Our target was DEX10_04355, a UPF0125 protein from unclassified Betaproteobacteria, or possibly one domain of it. Its site combined an exposed strand with a neighbouring, largely hydrophobic helix.

Target sequence: MLNEGIVNGQIKIYVAWAEGAAVREAEILIPRGTSIGQLRDSPIFQACVPPEIRALAAGLGVWGRVRSESYPLRPRDRVEIYQPLKADPKEQRRRRAR

Starting design, an 83-residue minibinder: SINYKGVEIKVSYDDEDGIVRASAALNVKAAARAVSAAGFDVKVSLVLNEDGTISVTLRQKAKKKDAERVARKLVRAFVKAVQ

Co-folded model of the target and the binder:
């Protein structure tokens, strides 16, 4: 009866990143007990997150807070990919204005 | 289901939630291409299988009258991914 994102010993999480002005999101099933560092290094992360986004990642957060690599992912966590704020000023202003 | 170049692409429409689903088990590179080929109006779910393949499910809400057209769109993303 539980629909808390646990399926056959796996947990359901979401990975989100920005592509220009839009936010893209993927739903992922991973083993219970997976850490955020393990997710980052996994083939499933490589499949869902474009290589240019992975190359520029400054860190991974969950629900708006950067987490250590040992953070144990929980069902329905939303993993966010942070990028350095080194875009030119026009690009940076457009992102905030939107 | 459809078999294309040795890949089984499973397709369904669920009348209760109105969602067209298409899925295939792909290697990592093909899975990435399938995700990239999917539009922003397509939801993506991924599962890492024990054999190292990734089961990719593409999902899009569609009215019953549009379900076949949406199904063909989702299958096309997989066809492009395995080329």
């Amino acid at each position: 009866m539980l629909n808390e994102g646990i399926v056959n010993g796996q947990i359901k999480i979401y990975v989100a990143w920005a592509e220009g002005a839009a936010v893209r999101e993927a739903e992922i099933l991973i083993p219970r007990g997976t850490s955020i560092g393990q997710l980052r290094d996994s083939p499933i992360f490589q499949a869902c997150v474009p290589p240019e986004i992975r190359a520029l990642a400054a860190g991974l957060g969950v629900w708006g807070r950067v987490r250590s690599e040992s953070y144990p992912l929980r069902p329905r966590d939303r993993v966010e990919i942070y990028q350095p704020l080194k875009a030119d000023p026009k690009e940076q202003r457009r992102r905030r204005a939107r | 289901s459809i078999n294309y170049k040795g890949v089984e692409i499973k397709v369904s429409y669920d009348d209760e939630d109105g969602i067209v689903r298409a899925s295939a088990a792909l290697n990592v590179k093909a899975a990435a291409r399938a995700v990239s080929a999917a539009g922003f109006d397509v939801k993506v779910s991924l599962v890492l299988n024990e054999d190292g393949t990734i089961s990719v499910t593409l999902r899009q809400k569609a009215k019953k009258k549009d379900a076949e057209r949406v199904a063909r769109k989702l299958v096309r993303a997989f066809v492009k991914a395995v080329q």

The binder's fourth strand paired with the target's backbone at E27 and L29, while its first helix lay against target A47 and C48 and reached target R24. Nobody measured binding; every structure and outcome here came from prediction.

## Trial 1: V44N/L48F

We begin on the binder's fourth strand, with V44N/L48F. V44 made a backbone hydrogen bond with target E27, and L48 grazed target P43 and I44. As modelled, the pair probably left the binder holding the target far less tightly. No reliable pose emerged. Asparagine favors strands less than valine does, and phenylalanine adds bulk, so either could have been responsible.

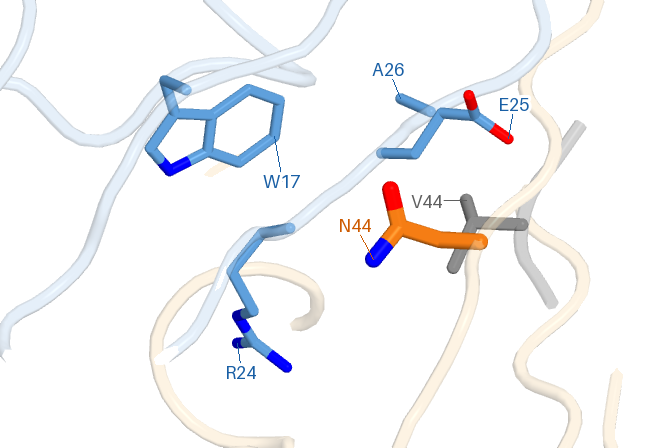
V44N near target W17, R24, E25 and A26, with the old side chain gray, the new one orange and target residues blue. Dashes in these pictures mark polar contacts in a single prediction; some don't hold up in repeat predictions, and the text doesn't count them.

## Trial 2: V44A/R59K

The starting design remained the incumbent, our best so far. V44A/R59K changed two partners of target E27: V44 bonded to its backbone, and R59, on the fifth strand, formed a salt bridge. Per the run, these substitutions appeared to compromise predicted binding. Both interactions survived, so the contacts did not explain the loss; alanine may have supported the strand less well.

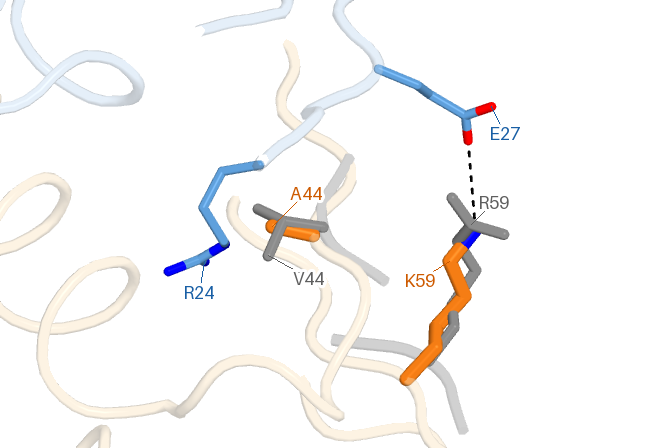
V44A/R59K beside target R24 and E27.

## Trial 3: V28R/L48F

V28, on the binder's first helix, brushed target P43, Q46 and A47, and L48 brushed target P43 and I44. Given V28R/L48F, the binder was expected to bind much worse. Its placement became uncertain. Both replacements were larger and may have crowded the target helix, though neither was tested alone.

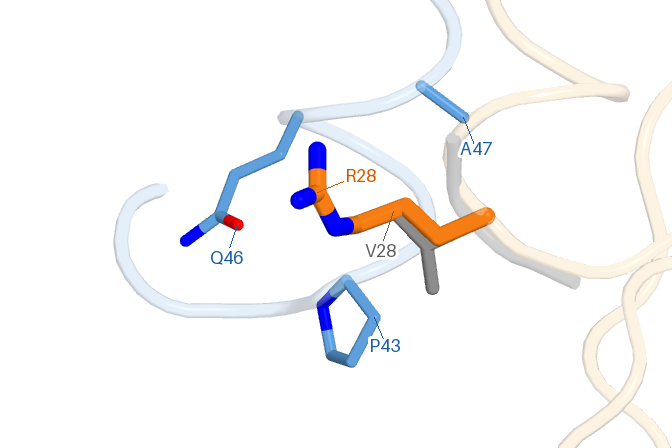
V28R beside target P43, Q46 and A47.

## Trial 4: S45D/L46D

S45D/L46D altered the middle of the pairing strand. S45 hydrogen-bonded to target E27; L46 bonded to the backbone of target E27 and L29 and packed against target I44 and C48. Predicted binding became far weaker, and the complex could not be modelled with confidence. Plausibly, one aspartate repelled target E27 while the other put charge into a hydrophobic patch.

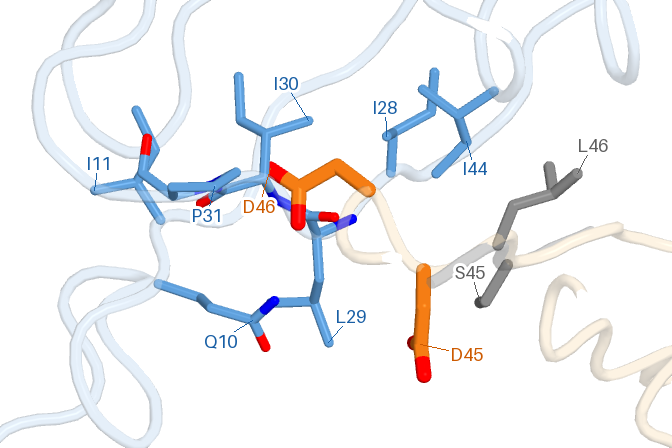
S45D/L46D laid onto the earlier design's pose, near target I28, L29 and I44.

## Trial 5: V47I/R59Q

Next came V47I/R59Q. The binder's V47 rested on target L29, and R59 paired with target E27. In the prediction, the change appeared neutral, and the incumbent stayed. Isoleucine kept the packing. Glutamine made no lasting contact, but the binder's K43 took up a salt bridge to target E27, perhaps compensating.

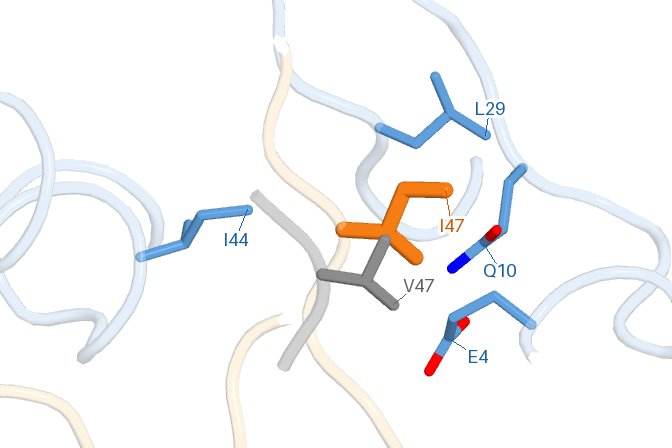
V47I near target Q10, L29 and I44.

## Trial 6: L48I/I54T

L48 and the fifth strand's I54 both lightly touched target P43 and I44, with I54 also reaching target A47. With L48I/I54T, the binder was predicted to bind far worse. No dependable pose was found. A smaller, polar threonine may have weakened the hydrophobic surface facing the target helix, although isoleucine's different shape at 48 could also have mattered.

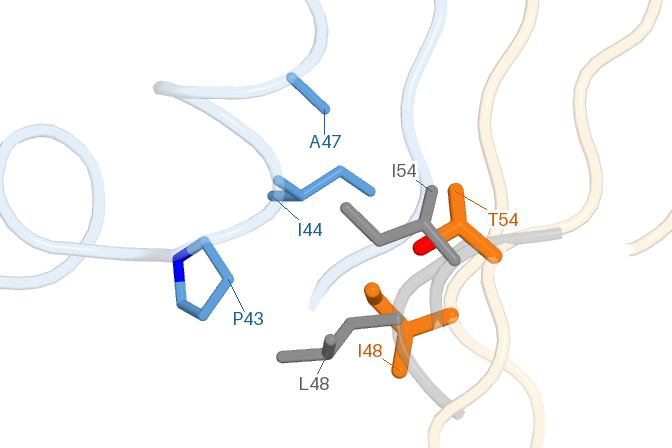
L48I/I54T facing target P43, I44 and A47.

## Trial 7: A32N/A38V

A32N/A38V replaced two alanines: A32, on the first helix, packed against target A47, and A38, in a loop, skimmed target R24. As modelled, the pair probably tightened binding, and this design became the incumbent.

N32 hydrogen-bonded to the backbone of target A47 and V49, and V38 made a backbone hydrogen bond to target R24. The binder's V28, L46 and I54 also gained packing on the target helix. Asparagine's amide can satisfy exposed backbone groups at a helix end, a plausible benefit here, though the two substitutions shared the credit.

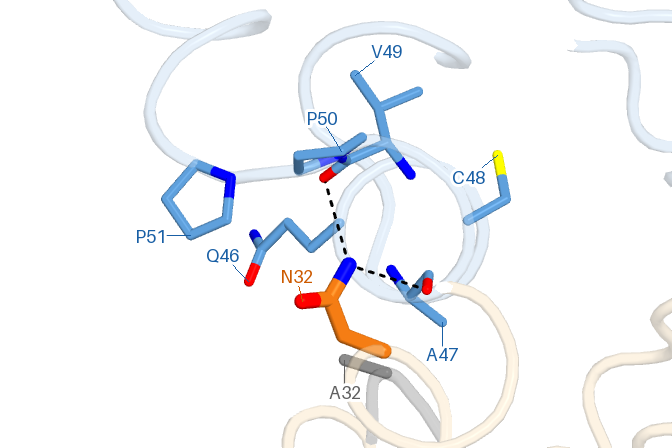
A32N beside target Q46, A47, C48 and V49.

## Trial 8: V28G/L46W

In the new incumbent, V28 packed on target P43, Q46 and A47, while L46 paired with the target strand and packed on target I44, A47 and C48. Per the run, V28G/L46W appeared to compromise computed binding severely, leaving no trustworthy pose. Glycine removes packing and tends to loosen helices, and tryptophan may have been too large for leucine's place.

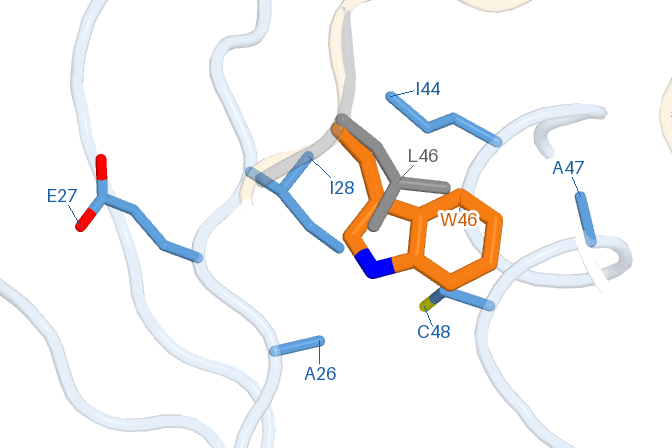
L46W among target I28, I44, A47 and C48.

## Trial 9: N32E/L48S

N32 bonded to the backbone of target A47 and V49, and L48 lay just within reach of target L29 and I44. Given N32E/L48S, the binder was expected to bind about as before, so the incumbent stood. Glutamate gave up those hydrogen bonds but packed on target P51 and formed a salt bridge with target R54, possibly an even trade. Serine made only glancing contacts.

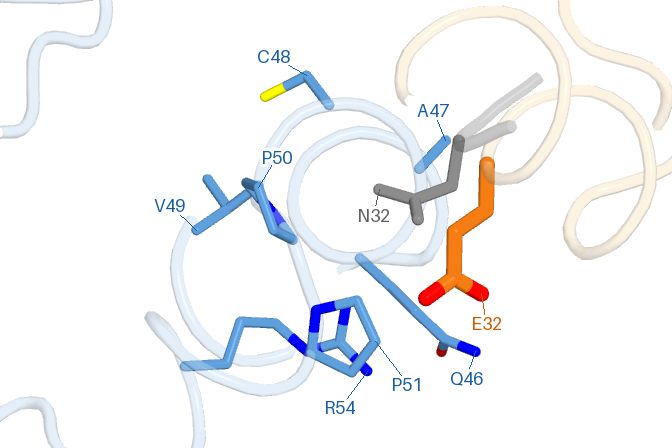
N32E near target A47, P51 and R54.

## Trial 10: L46A/V47A

L46A/V47A shortened two strand residues, L46 lying against target I44, A47 and C48, and V47 against target L29. The binder was predicted to hold the target less tightly. Strand pairing persisted and binder A47 still met target L29, but A46 no longer reached target A47 or C48. Lost hydrophobic packing was the likely cost.

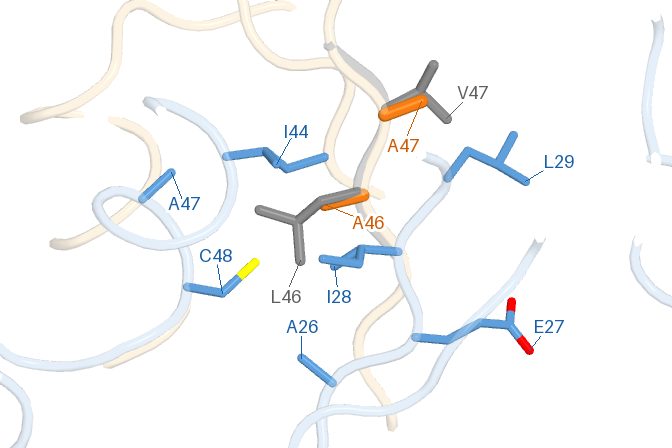
L46A/V47A near target L29, I44, A47 and C48.

## Trial 11: N32D/V38W

N32D/V38W changed the asparagine bonded to target A47 and V49 and the valine whose backbone held target R24. The modelling suggested weaker binding. Tryptophan packed on target W17 and R24, but the hydrogen bonds at both positions disappeared. Aspartate cannot donate side-chain hydrogen bonds as asparagine does and, unlike glutamate, found no salt bridge, which may explain part of the decline.

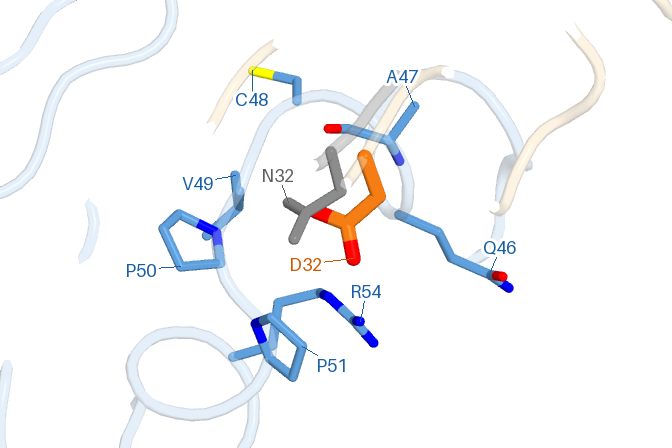
N32D near target A47, V49 and R54.

## Trial 12: F40L/L48E

The binder's loop residue F40 packed on target A22 and R24, and L48 had only marginal contact with target L29 and I44. With F40L/L48E, the binder was predicted to bind better, and this became the incumbent. Leucine retained the contact with target R24, and glutamate packed on target P43. These modest changes did not clearly explain the gain; perhaps the binder settled more closely against the target helix.

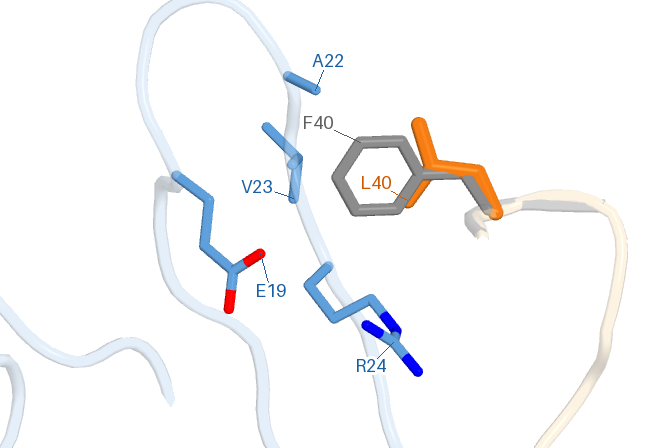
F40L near target E19, A22 and R24.

## Trial 13: N32D/L46A

N32 now bonded to the backbone of target Q46, A47 and V49, and L46 packed on target I28, I44, A47 and C48. As modelled, N32D/L46A probably loosened binding. Aspartate lost the hydrogen bonds, and alanine kept the strand pairing but packed only on target I44. Both losses echoed earlier trials, and either could have accounted for the result.

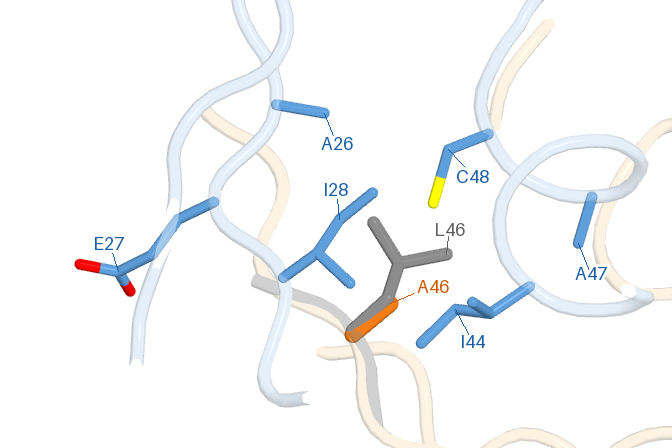
L46A among target I28, I44, A47 and C48.

## Trial 14: K43R/S45A

On the pairing strand, K43 had no stable target contact, while S45 hydrogen-bonded to target E27. Per the run, K43R/S45A appeared neutral for predicted binding, and the incumbent was kept. Alanine still packed on target E27 without the hydrogen bond, and arginine formed a salt bridge to it. One polar interaction may have replaced the other.

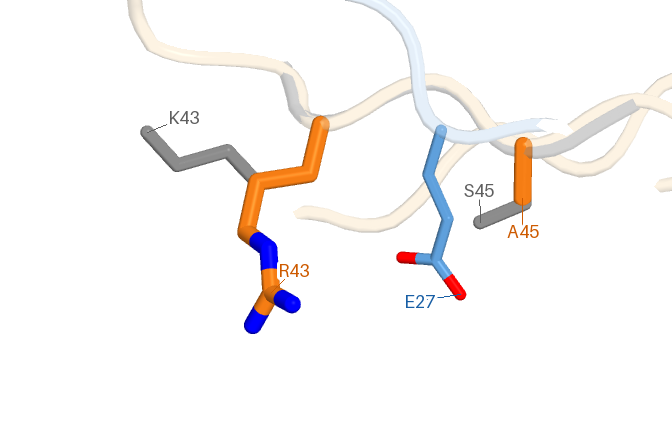
K43R/S45A beside target E27.

## Trial 15: K43R/K65R

K43R/K65R exchanged two lysines, the latter on the binder's second helix; neither consistently touched the target. The binder was expected to bind no differently, so neither substitution was retained. The arginines made no steady contact either, suggesting that the salt bridge from position 43 was not dependable.

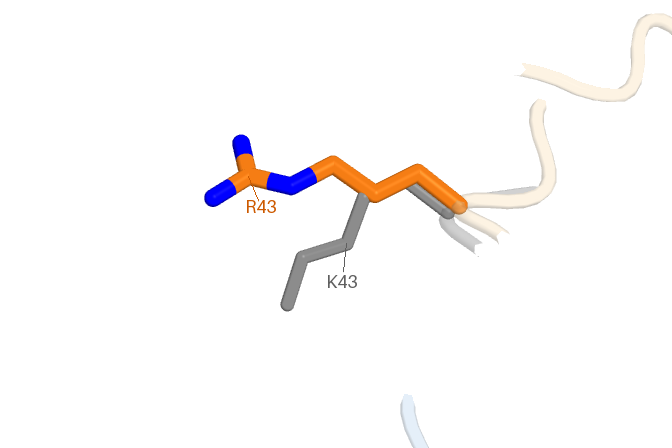
K43R, with no target residue close enough to be drawn.

## Trial 16: K29E/K43R

K29E/K43R included a charge reversal on the first helix, where K29, like K43, lacked a regular target partner. Computed binding stayed about as tight, and the incumbent held. Binder E29 found no partner, and R43 only grazed target E27. Both apparently sat too far toward the periphery to matter much.

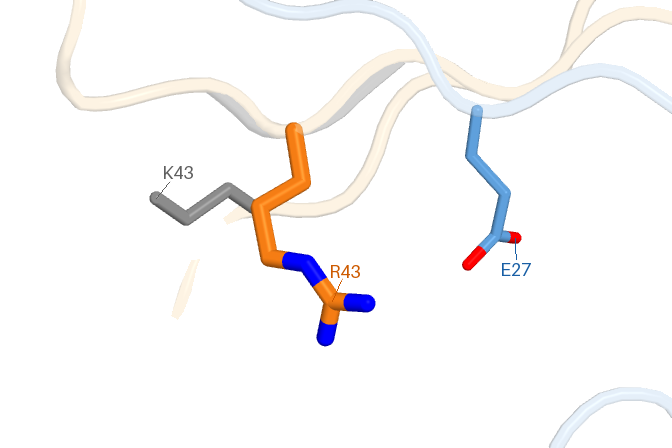
K43R near target E27.

## Trial 17: S45H/L46F

S45H/L46F put rings in place of the serine bonded to target E27 and the leucine nestled among target I28, I44, A47 and C48. In the prediction, binding appeared badly compromised. Yet histidine kept the hydrogen bond and added packing on target L29, while phenylalanine kept leucine's contacts and reached target A26. The contacts did not explain the drop, though the extra bulk may have strained the fit.

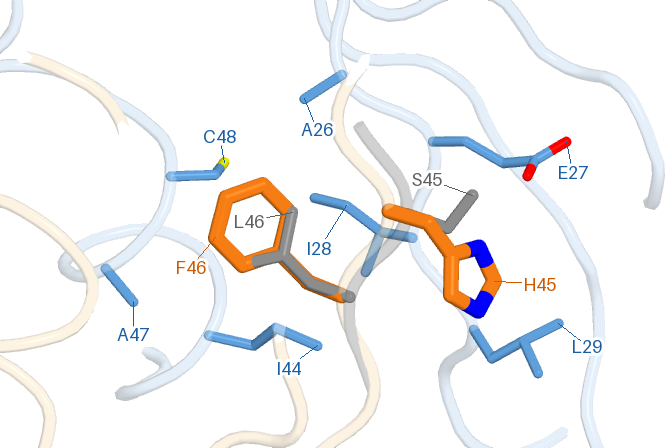
S45H/L46F near target A26, E27, L29 and I44.

## Trial 18: N32A/I54Y

N32 engaged the backbone of target Q46, A47 and V49, and I54 packed on target I44 and A47. Given N32A/I54Y, the binder was expected to bind far worse. Alanine lost the hydrogen bonds, tyrosine traded target A47 for P43, and the binder's E48 lost its hold on target P43. The larger ring may have displaced that neighbour, compounding the loss at 32.

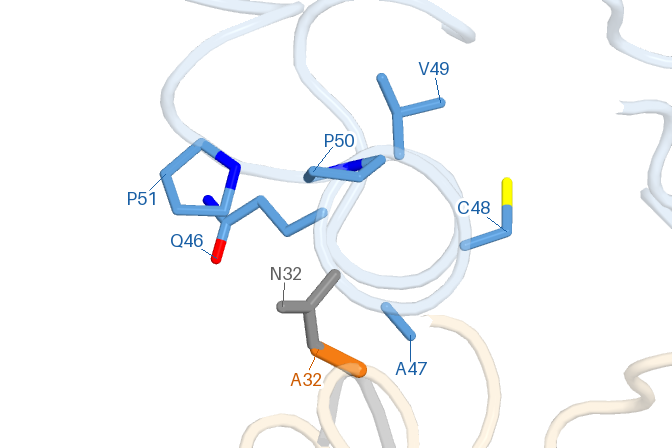
N32A beside target Q46, A47 and V49.

## Trial 19: E48V/I54E

E48V/I54E moved a negative charge between two binder positions: E48 rested on target P43, and I54 on target I44 and A47. This left predicted binding far weaker. Valine packed on target I44, and the new glutamate lay against target P43, I44 and A47. Placing charge on that nonpolar surface was a plausible cause, though it was not isolated.

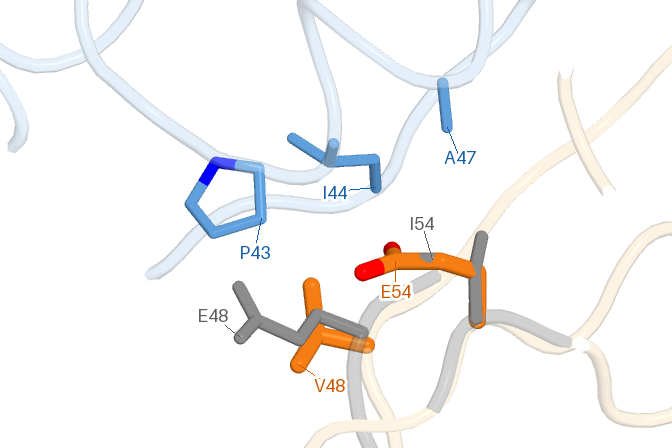
E48V/I54E facing target P43, I44 and A47.

## What the target wants

The best design came from trial 12 and carried A32N/A38V/F40L/L48E. It was predicted to bind far better than the start, with a confidently modelled interface.

Final design: SINYKGVEIKVSYDDEDGIVRASAALNVKAANRAVSAVGLDVKVSLVENEDGTISVTLRQKAKKKDAERVARKLVRAFVKAVQ

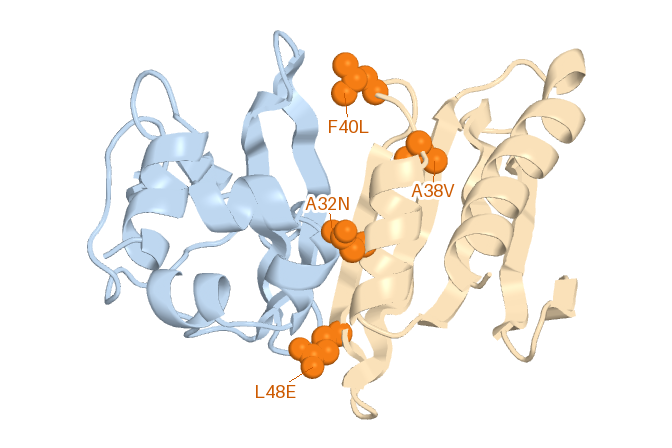
The final complex, with the target pale blue, the binder pale orange and side chains that differ from the start as orange spheres.

Substitutions always came in pairs, so these preferences are inferences. The predictions favored a binder strand, residues 44 to 47, paired with target E27 and L29, and medium-sized aliphatic side chains against the target helix: V28, L46 and I54. Every variant that changed one of those three fared worse.

At binder position 32, they favored asparagine bonding to the target's backbone, with glutamate reaching target R54 as a possible alternative. They also favored V38 and L40 near target R24, and E48 against target P43. Around target E27, binder positions 43, 45 and 59 seemed able to share the polar interactions.

The predictions argued against aspartate at binder position 32, phenylalanine at 48, replacing V44 with alanine or asparagine, and putting charge, aromatic bulk or very small residues at 46 or polar and bulky ones at 54. Above all, they favored keeping the strand paired and the hydrophobic patch snugly filled.